Interviewer: The target is a SnoaL-like polyketide cyclase from Chitinophagaceae: MSLRAFIHDFYENAINGKAKTRALLEPFVADETLLEHVDSFEAGFPLYRVAIEDIVEEGNRIVLRARFHGTHTGNFNGIPASGRTVEVPFMMMYHIEDGKIVQHWLFADTMDLLTQMGMMKRPEAQAAV

The starting design is a 63-residue minibinder: MDELLYLIFNWEKDPEARRKLKRRLEGMLRYAREMRDEEGEDWDEEIAMREAFLRSVEEAEAA

Folding the sequences together gives this model.
């Protein structure tokens, strides 16, 4: 299975519109920190989805340009439900060994997420521009 | 901003991250209250959300 096919299968079968149980995730993920991140986002944004916008791969690594879609109806890392729907672009690098994700690196705009959740108002720097 | 993301994801497991997050939330609350009081802007939702998050952090600290 190609890494492109693997990543599409991962999002379609374990993430998008799914309860993201360990049984659903275990075929794809060995990285415990990634499992914890998925649990946190699922708790805050039940049944959240990720739209893949671009994929770059080389060797055992894949980089996604993607977009997170969720509604904040749960507790997200101590932040109580706002009821807000968010749409947040992010990038993720995955390292894959033996058919499973063993490491990941996430880059996302925290200010954008927190603003969409109602935790932040426009940044001071943006107001100055 | 990478630090704030780290604090949000790690404060429950890391006491140093929890102390840093608490200080950050206190500053964010102070700023929002000043903007409301001094500039007359509507920060009520942000204040409520920041207060609720700080309470979560404080309750976990006491447990």
């Amino acid at each position: 299975m190609s890494l492109r096919a693997f990543i599409h299968d991962f999002y379609e079968n374990a993430i998008n519109g799914k309860a993201k149980t360990r049984a659903l995730l275990e075929p794809f993920v060995a990285d415990e920190t990634l499992l914890e991140h998925v649990d946190s986002f699922e708790a805050g944004f039940p049944l959240y989805r990720v739209a893949i916008e671009d994929i770059v791969e080389e060797g055992n690594r894949i980089v996604l340009r993607a977009r997170f879609h969720g509604t904040h109806t749960g507790n997200f890392n101590g932040i109580p439900a706002s009821g807000r729907t968010v749409e947040v672009p992010f990038m993720m690098m995955y390292h894959i060994e033996d058919g499973k994700i063993v490491q990941h690196w996430l880059f996302a705009d925290t200010m954008d997420l927190l603003t969409q959740m109602g935790m932040m108002k426009r940044p001071e720097a943006q107001a100055a521009v | 901003m990478d630090e704030l993301l780290y604090l949000i994801f790690n404060w429950e497991k890391d006491p140093e991250a929890r102390r840093k997050l608490k200080r950050r939330l206190e500053g964010m609350l102070r700023y929002a209250r000043e903007m409301r009081d001094e500039e007359g802007e509507d920060w009520d939702e942000e204040i409520a959300m920041r207060e609720a998050f700080l309470r979560s952090v404080e309750e976990a600290e006491a447990a």

Where do they meet?

Designer: The binder's first helix lies against the target's Phe41, Phe76, Asn77, Thr110 and Leu114. Its second helix reaches the target's Met120 and Glu124, and its third runs along two target loops, Gly78 to Ser82 and Gly118 to Lys121. All structures and binding effects here are predictions, not experimental findings. Each trial is compared with the template, the best design so far.

Interviewer: The first trial changes the binder's tryptophan 11 to tyrosine and phenylalanine 53 to alanine. What happens?

Designer: The calculation strongly disfavors the pair and finds no reliable pose. In the template, Trp11 on the first helix hydrogen-bonds to the backbone of the target's Asn77, while Phe53 on the third covers the target's Gly78 and Ile79. Alanine would leave that patch largely bare, but this trial cannot separate the two mutations.

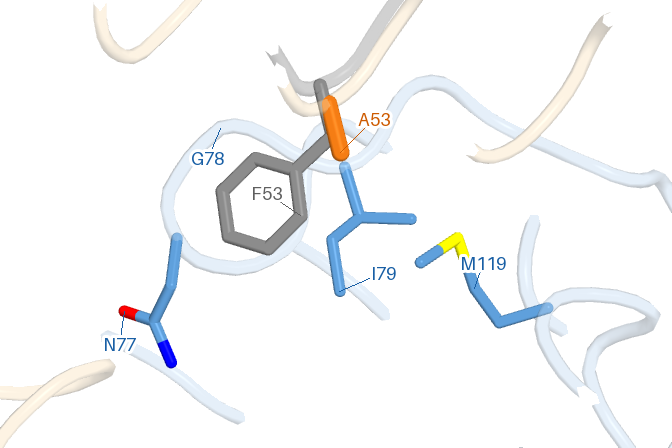
Phenylalanine 53 to alanine, overlaid on the template's pose near the target's Gly78 and Ile79, with the old side chain gray, the new one orange and target residues blue. Only one of the repeated predictions is pictured each time, with dashes for its possible hydrogen bonds; some don't hold up in repeat predictions, and the text doesn't count them.

Interviewer: What about leucine 4 to tyrosine, in the first helix?

Designer: That is heavily disfavored. Leu4 rests on the target's Leu114. Tyrosine keeps that contact and reaches the target's Met120, but the binder's Ile8 loses touch with the target's Asn77. The larger ring may shift the helix.

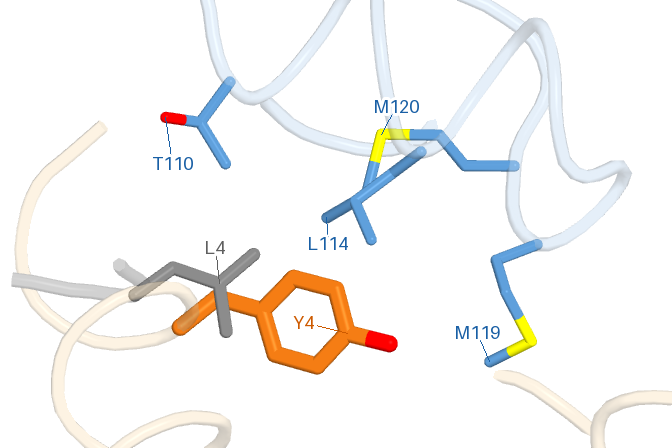
Leucine 4 to tyrosine, with the target's Leu114 and Met120.

Interviewer: And isoleucine 8 to phenylalanine, a turn further along?

Designer: It is disfavored. Ile8 touches the target's Asn77 and Leu114, whereas the ring trades Asn77 for Ile79 and Met119. The binder's Leu4 also comes off Leu114, which suggests that extra bulk here displaces a neighbor.

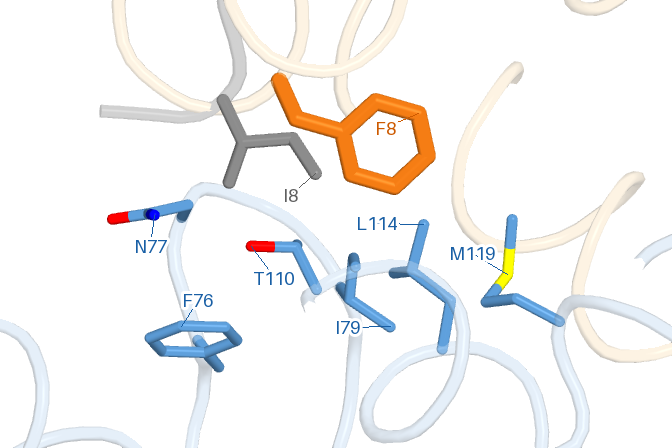
Isoleucine 8 to phenylalanine, with the target's Asn77, Ile79, Leu114 and Met119.

Interviewer: In the third helix, how does glutamate 46 to isoleucine fare?

Designer: The calculation is indifferent, so the template stays. Both side chains lie against the target's Met120 and Lys121, although the binder's Leu4 loses its contact with the target's Leu114. A negative charge appears dispensable here in this template.

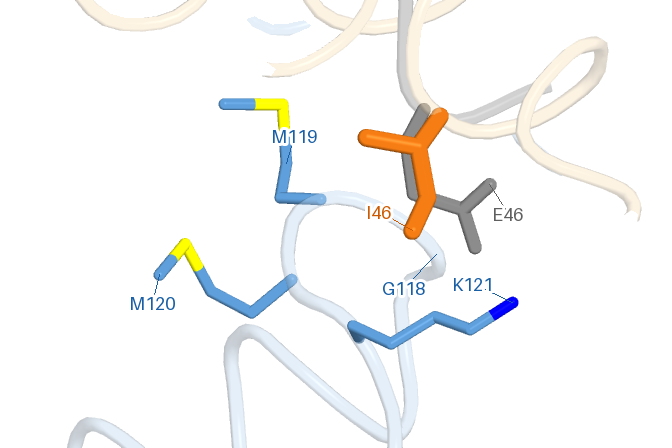
Glutamate 46 to isoleucine, with the target's Met120 and Lys121.

Interviewer: And glutamate 46 to arginine?

Designer: Arginine is strongly disfavored. It keeps glutamate's contacts and adds the target's Met119, but brings a positive charge close to the target's Lys121. The binder's Asp42 loses its backbone hydrogen bond to that lysine, and Ser56 its packing against the target's Gly78. Repulsion is a plausible contributor.

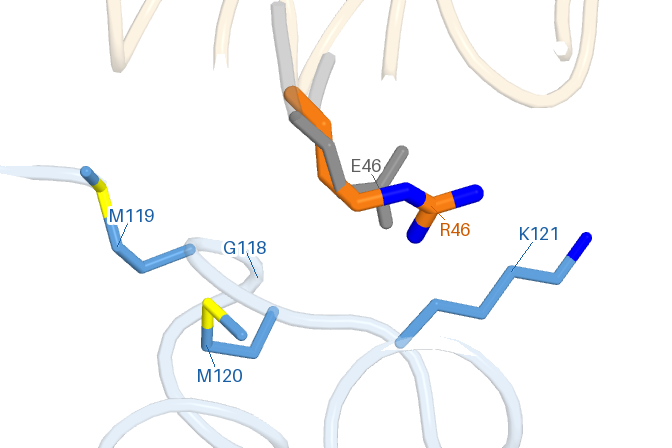
Glutamate 46 to arginine, with the target's Met119, Met120 and Lys121.

Interviewer: What does methionine 28 to leucine do, in the second helix?

Designer: The calculation favors it, and it becomes the template. Either residue sits against the target's Met120, so the new contacts lie elsewhere. The binder's Asp2 hydrogen-bonds to the target's Thr110, the Ile8 backbone bonds to the target's Asn77, and Phe9 reaches the target's Ser40. Leucine is less flexible than methionine and may help seat the helices.

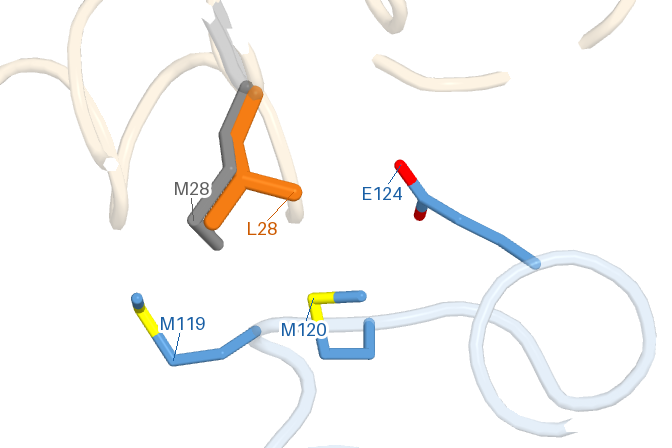
Methionine 28 to leucine, with the target's Met119, Met120 and Glu124.

Interviewer: With Leu28 in place, what about glutamate 46 to tyrosine?

Designer: It is disfavored by a wide margin. In this template Glu46 forms a salt bridge with the target's Lys121. Tyrosine cannot, and its packing shifts from the target's Met119 to Gly118. The binder's Asp42 again loses its backbone bond to Lys121. Since uncharged isoleucine is tolerated in the earlier template, bulk may matter as much as the lost charge.

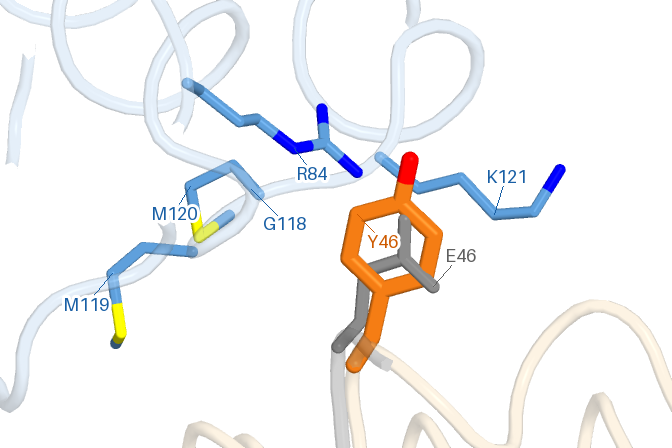
Glutamate 46 to tyrosine, with the target's Gly118, Met119, Met120 and Lys121.

Interviewer: Back in the first helix, leucine 5 to tyrosine?

Designer: That comes out about level, and Leu5 stays. Tyrosine preserves leucine's packing on the target's Leu106 and Thr110 and adds a hydrogen bond to the target's His37. The binder's Ile8 loses its backbone bond to the target's Asn77, so gain and loss may cancel.

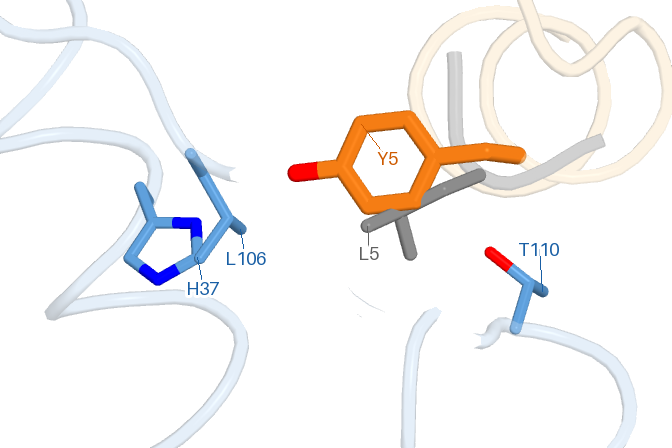
Leucine 5 to tyrosine, with the target's His37, Leu106 and Thr110.

Interviewer: How about aspartate 2 to phenylalanine, in the binder's opening loop?

Designer: The calculation disfavors it. Aspartate's hydrogen bond to the target's Thr110 gives way to ring packing on the target's Phe107, and the binder's Met1 picks up the target's Val129. Those nonpolar contacts apparently do not replace the polar anchor.

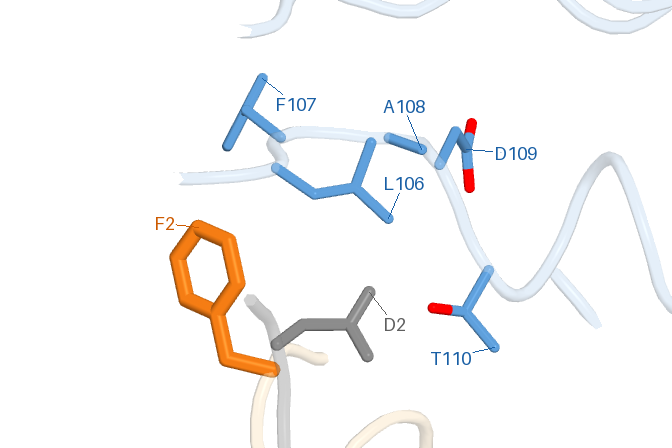
Aspartate 2 to phenylalanine, with the target's Phe107 and Thr110.

Interviewer: And arginine 24 to serine, in the second helix?

Designer: This mutation is disfavored. Neither side chain makes a lasting contact with the target, so local contacts don't explain it. Elsewhere a few contacts appear, but the binder's Asp2 and Leu4 leave the target's Thr110, and Ile8 loses its backbone bond to the target's Asn77. Serine suits helices less well than arginine, so the effect may pass through the binder's fold.

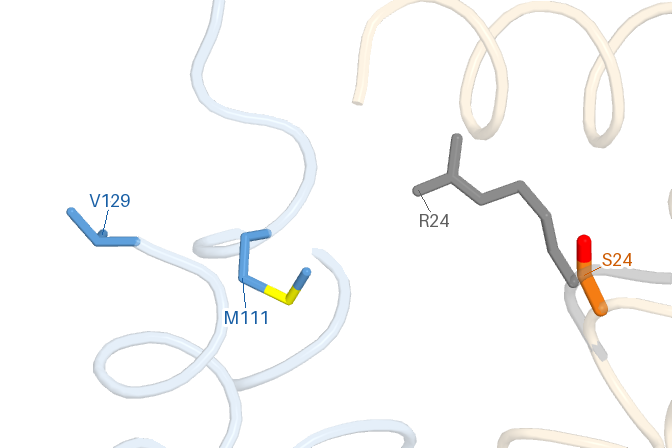
Arginine 24 to serine, with the target's Met111 and Val129.

Interviewer: What comes of leucine 5 to glutamine?

Designer: The calculation has no real preference, and the template is unchanged. Glutamine replaces leucine's packing on the target's Leu106 and Thr110 with a hydrogen bond to Thr110, while the binder's Asp2 loses its own bond to that threonine. Position 5 seems not to need a hydrophobic residue.

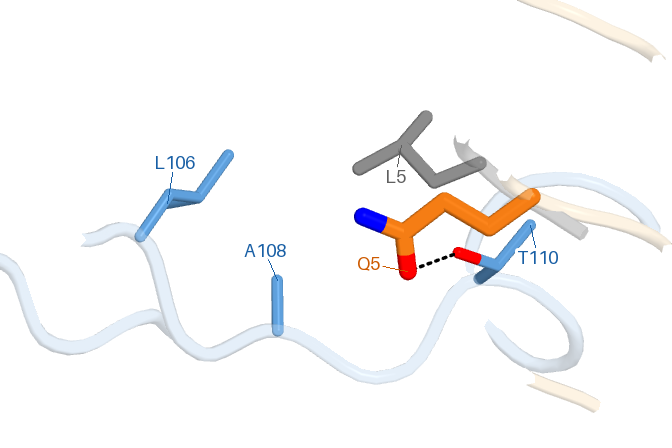
Leucine 5 to glutamine, with the target's Leu106 and Thr110.

Interviewer: Further along that helix, phenylalanine 9 to methionine?

Designer: Methionine is favored and joins the template. Phe9 contacts the target's His37, Ser40, Phe41 and Phe76, while methionine here retains His37 and Phe41. The binder's Ile8 loses its backbone bond to the target's Asn77, but in the third helix Met49 gains the target's Met117 and Phe53 the target's Met119. A flexible chain may fit this aromatic patch more easily than a rigid ring.

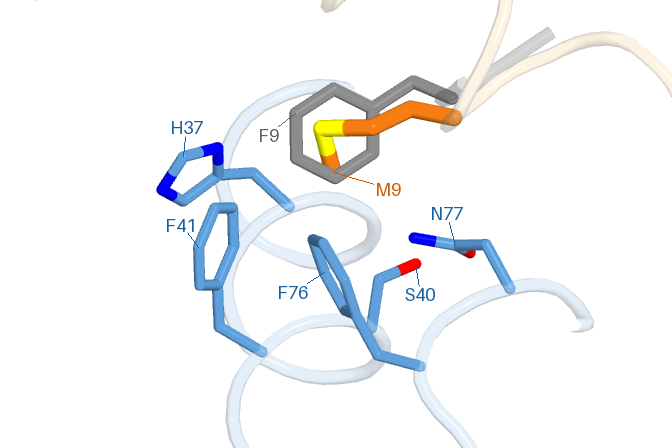
Phenylalanine 9 to methionine, with the target's His37, Ser40, Phe41 and Phe76.

Interviewer: What about isoleucine 8 to glutamate together with glutamate 12 to aspartate?

Designer: The pair is sharply disfavored, with no dependable pose. Both sit in the first helix, where Ile8 lies against the target's Asn77 and Leu114, and Glu12 only grazes Asn77. A charge beside Leu114 is a likely problem, though aspartate could also weaken the helix, and neither mutation is tested alone.

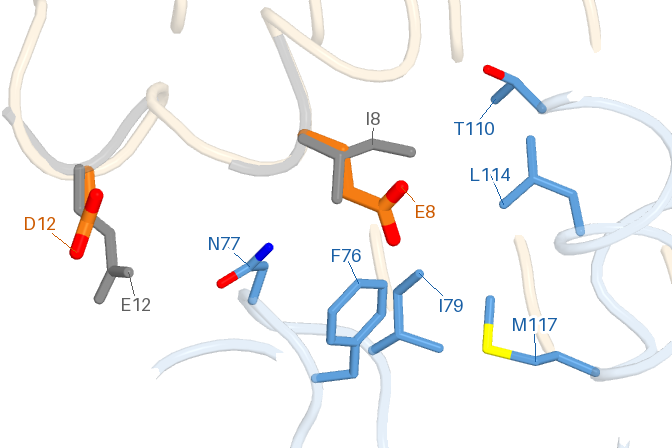
Isoleucine 8 to glutamate and glutamate 12 to aspartate, with the target's Phe76, Asn77, Ile79 and Leu114.

Interviewer: And tryptophan 11 to tyrosine with alanine 52 to glycine?

Designer: The calculation favors this pair, and both carry forward. Tyrosine keeps tryptophan's packing and hydrogen bond at the target's Asn77. In the third helix, Ala52 rests on the target's Pro80, while glycine only brushes Gly78 and Pro80. The binder's Ile8 exchanges its packing on Asn77 for the target's Phe76 and regains its backbone bond to Asn77, and Leu4 reaches the target's Met111.

Neither mutation can take sole credit. Still, Tyr11 is tolerable here, which points toward the loss of Phe53 as the trouble in the first trial, although the templates differ.

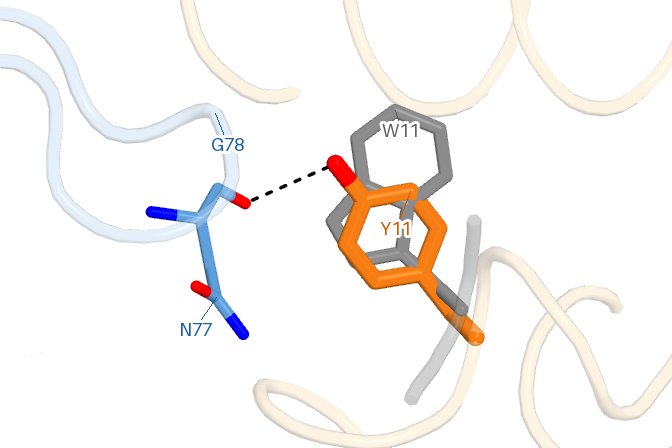
Tryptophan 11 to tyrosine, with the target's Asn77 and Gly78.

Interviewer: How does leucine 5 to methionine compare?

Designer: It is neither favored nor disfavored, so leucine remains. Methionine keeps the contact with the target's Thr110 and extends to the target's Phe41, without a clear predicted benefit.

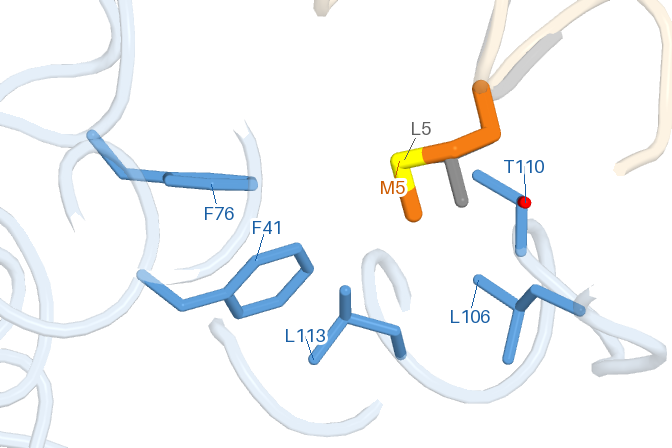
Leucine 5 to methionine, with the target's Phe41 and Thr110.

Interviewer: What if the binder takes both leucine 4 to isoleucine and leucine 28 to isoleucine?

Designer: That is strongly disfavored, and no convincing pose emerges. Leu4 normally fits against the target's Thr110, Met111 and Leu114, and Leu28 against the target's Met120. Isoleucine has the same size but branches next to the backbone, which could disturb either helix or its packing. The trial doesn't show which.

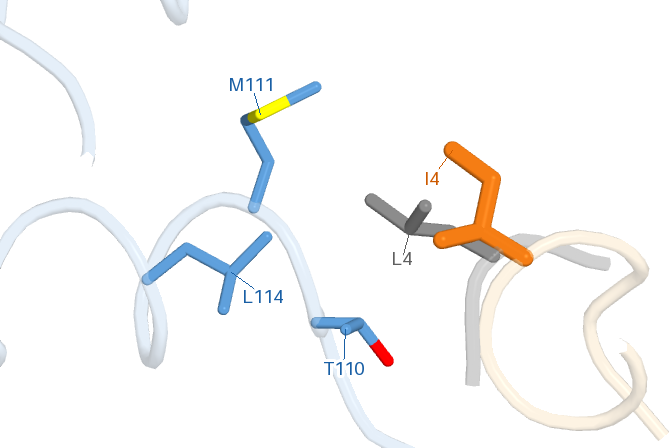
Leucine 4 to isoleucine, overlaid on the template's pose near the target's Thr110, Met111 and Leu114.

Interviewer: And methionine 49 to isoleucine, in the third helix?

Designer: The result is essentially a tie, and Met49 stays. Methionine spans the target's Ser82, Met117, Gly118 and Met119, whereas the shorter isoleucine reaches only Gly118 and Met119. The binder's Ile8 also loses its backbone bond to the target's Asn77. The contacts don't explain why these losses cost so little.

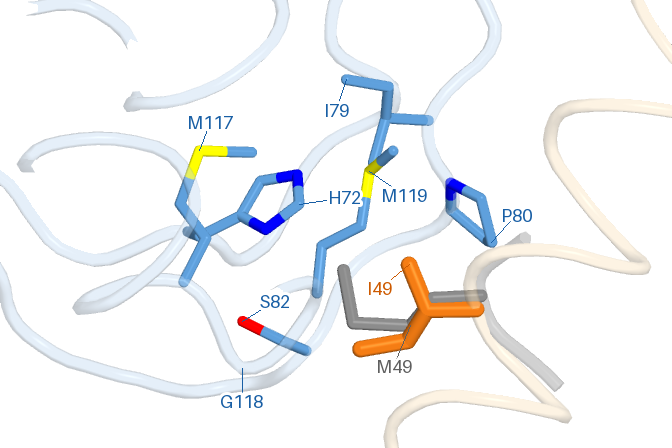
Methionine 49 to isoleucine, with the target's Ser82, Met117, Gly118 and Met119.

Interviewer: What about leucine 5 to valine?

Designer: Valine is heavily disfavored. Leu5 lies on the target's Thr110, but the variant has no trustworthy pose to compare. Tyrosine, glutamine and methionine are all tolerated here, so valine's short reach or its branching beside the helix backbone is the likely difficulty.

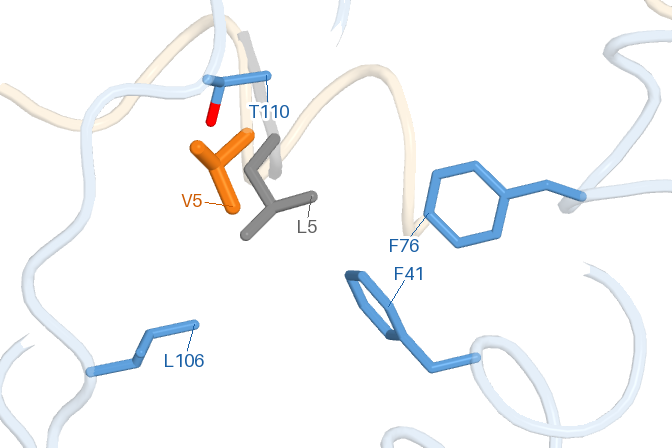
Leucine 5 to valine, overlaid on the template's pose near the target's Phe41, Leu106 and Thr110.

Interviewer: And glutamate 46 to lysine?

Designer: The calculation disfavors it strongly. Lysine still touches the target's Met120 and Lys121 but gives up Met119 and the salt bridge. The binder also loses Met1's backbone bond to the target's Leu106, Tyr31's contact with the target's Glu124, and Asp42's backbone bond to Lys121. That Asp42 bond disappears with arginine and tyrosine too, yet survives with isoleucine, suggesting that long or bulky replacements unsettle this loop.

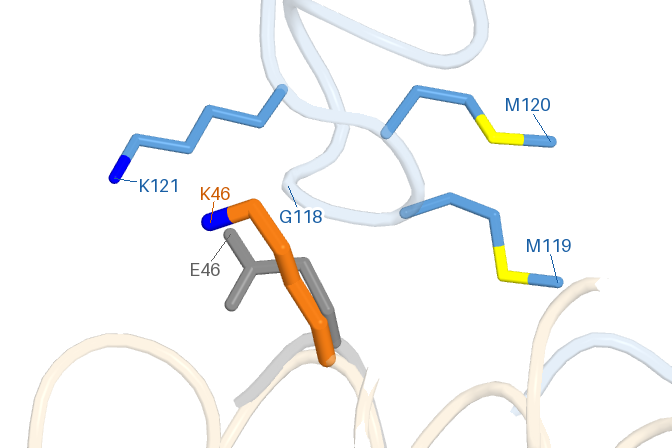
Glutamate 46 to lysine, with the target's Met119, Met120 and Lys121.

Interviewer: Which design is best overall?

Designer: The one combining methionine 28 to leucine, phenylalanine 9 to methionine, tryptophan 11 to tyrosine and alanine 52 to glycine. The calculation favors it far above the start and is confident in its interface. Its sequence is: MDELLYLIMNYEKDPEARRKLKRRLEGLLRYAREMRDEEGEDWDEEIAMREGFLRSVEEAEAA

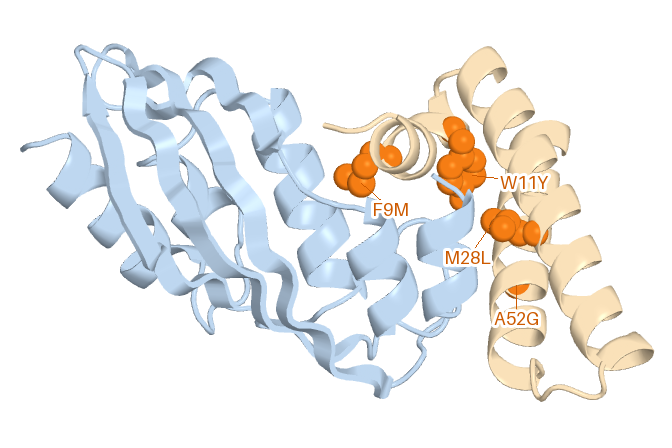
The whole final complex, with the target pale blue, the binder pale orange and side chains that differ from the start as orange spheres.

Interviewer: So what does this target want from a binder?

Designer: The predictions favor moderately sized hydrophobic residues along the first helix: Leu4 and Ile8 against the target's Leu114, and Met9 against its His37 and Phe41. Hydrogen bonds frame that surface, from the binder's Asp2 to the target's Thr110 and from Tyr11 to the backbone of the target's Asn77.

They also favor Leu28 on the target's Met120 and Glu46 beside its Lys121, with the binder's Asp42 backbone bond intact. Phe53 over the target's Gly78 and Ile79 is probably worth keeping. The binder's Lys13, Glu45 and Arg50 form salt bridges to the target's Glu36, Arg84 and Glu124, though no trial tests them.

Binder position 5 accepts varied side chains other than valine, and position 49 takes methionine or isoleucine. The predictions argue against aromatic rings at positions 2, 4 and 8, serine at 24, and positive or bulky residues at 46.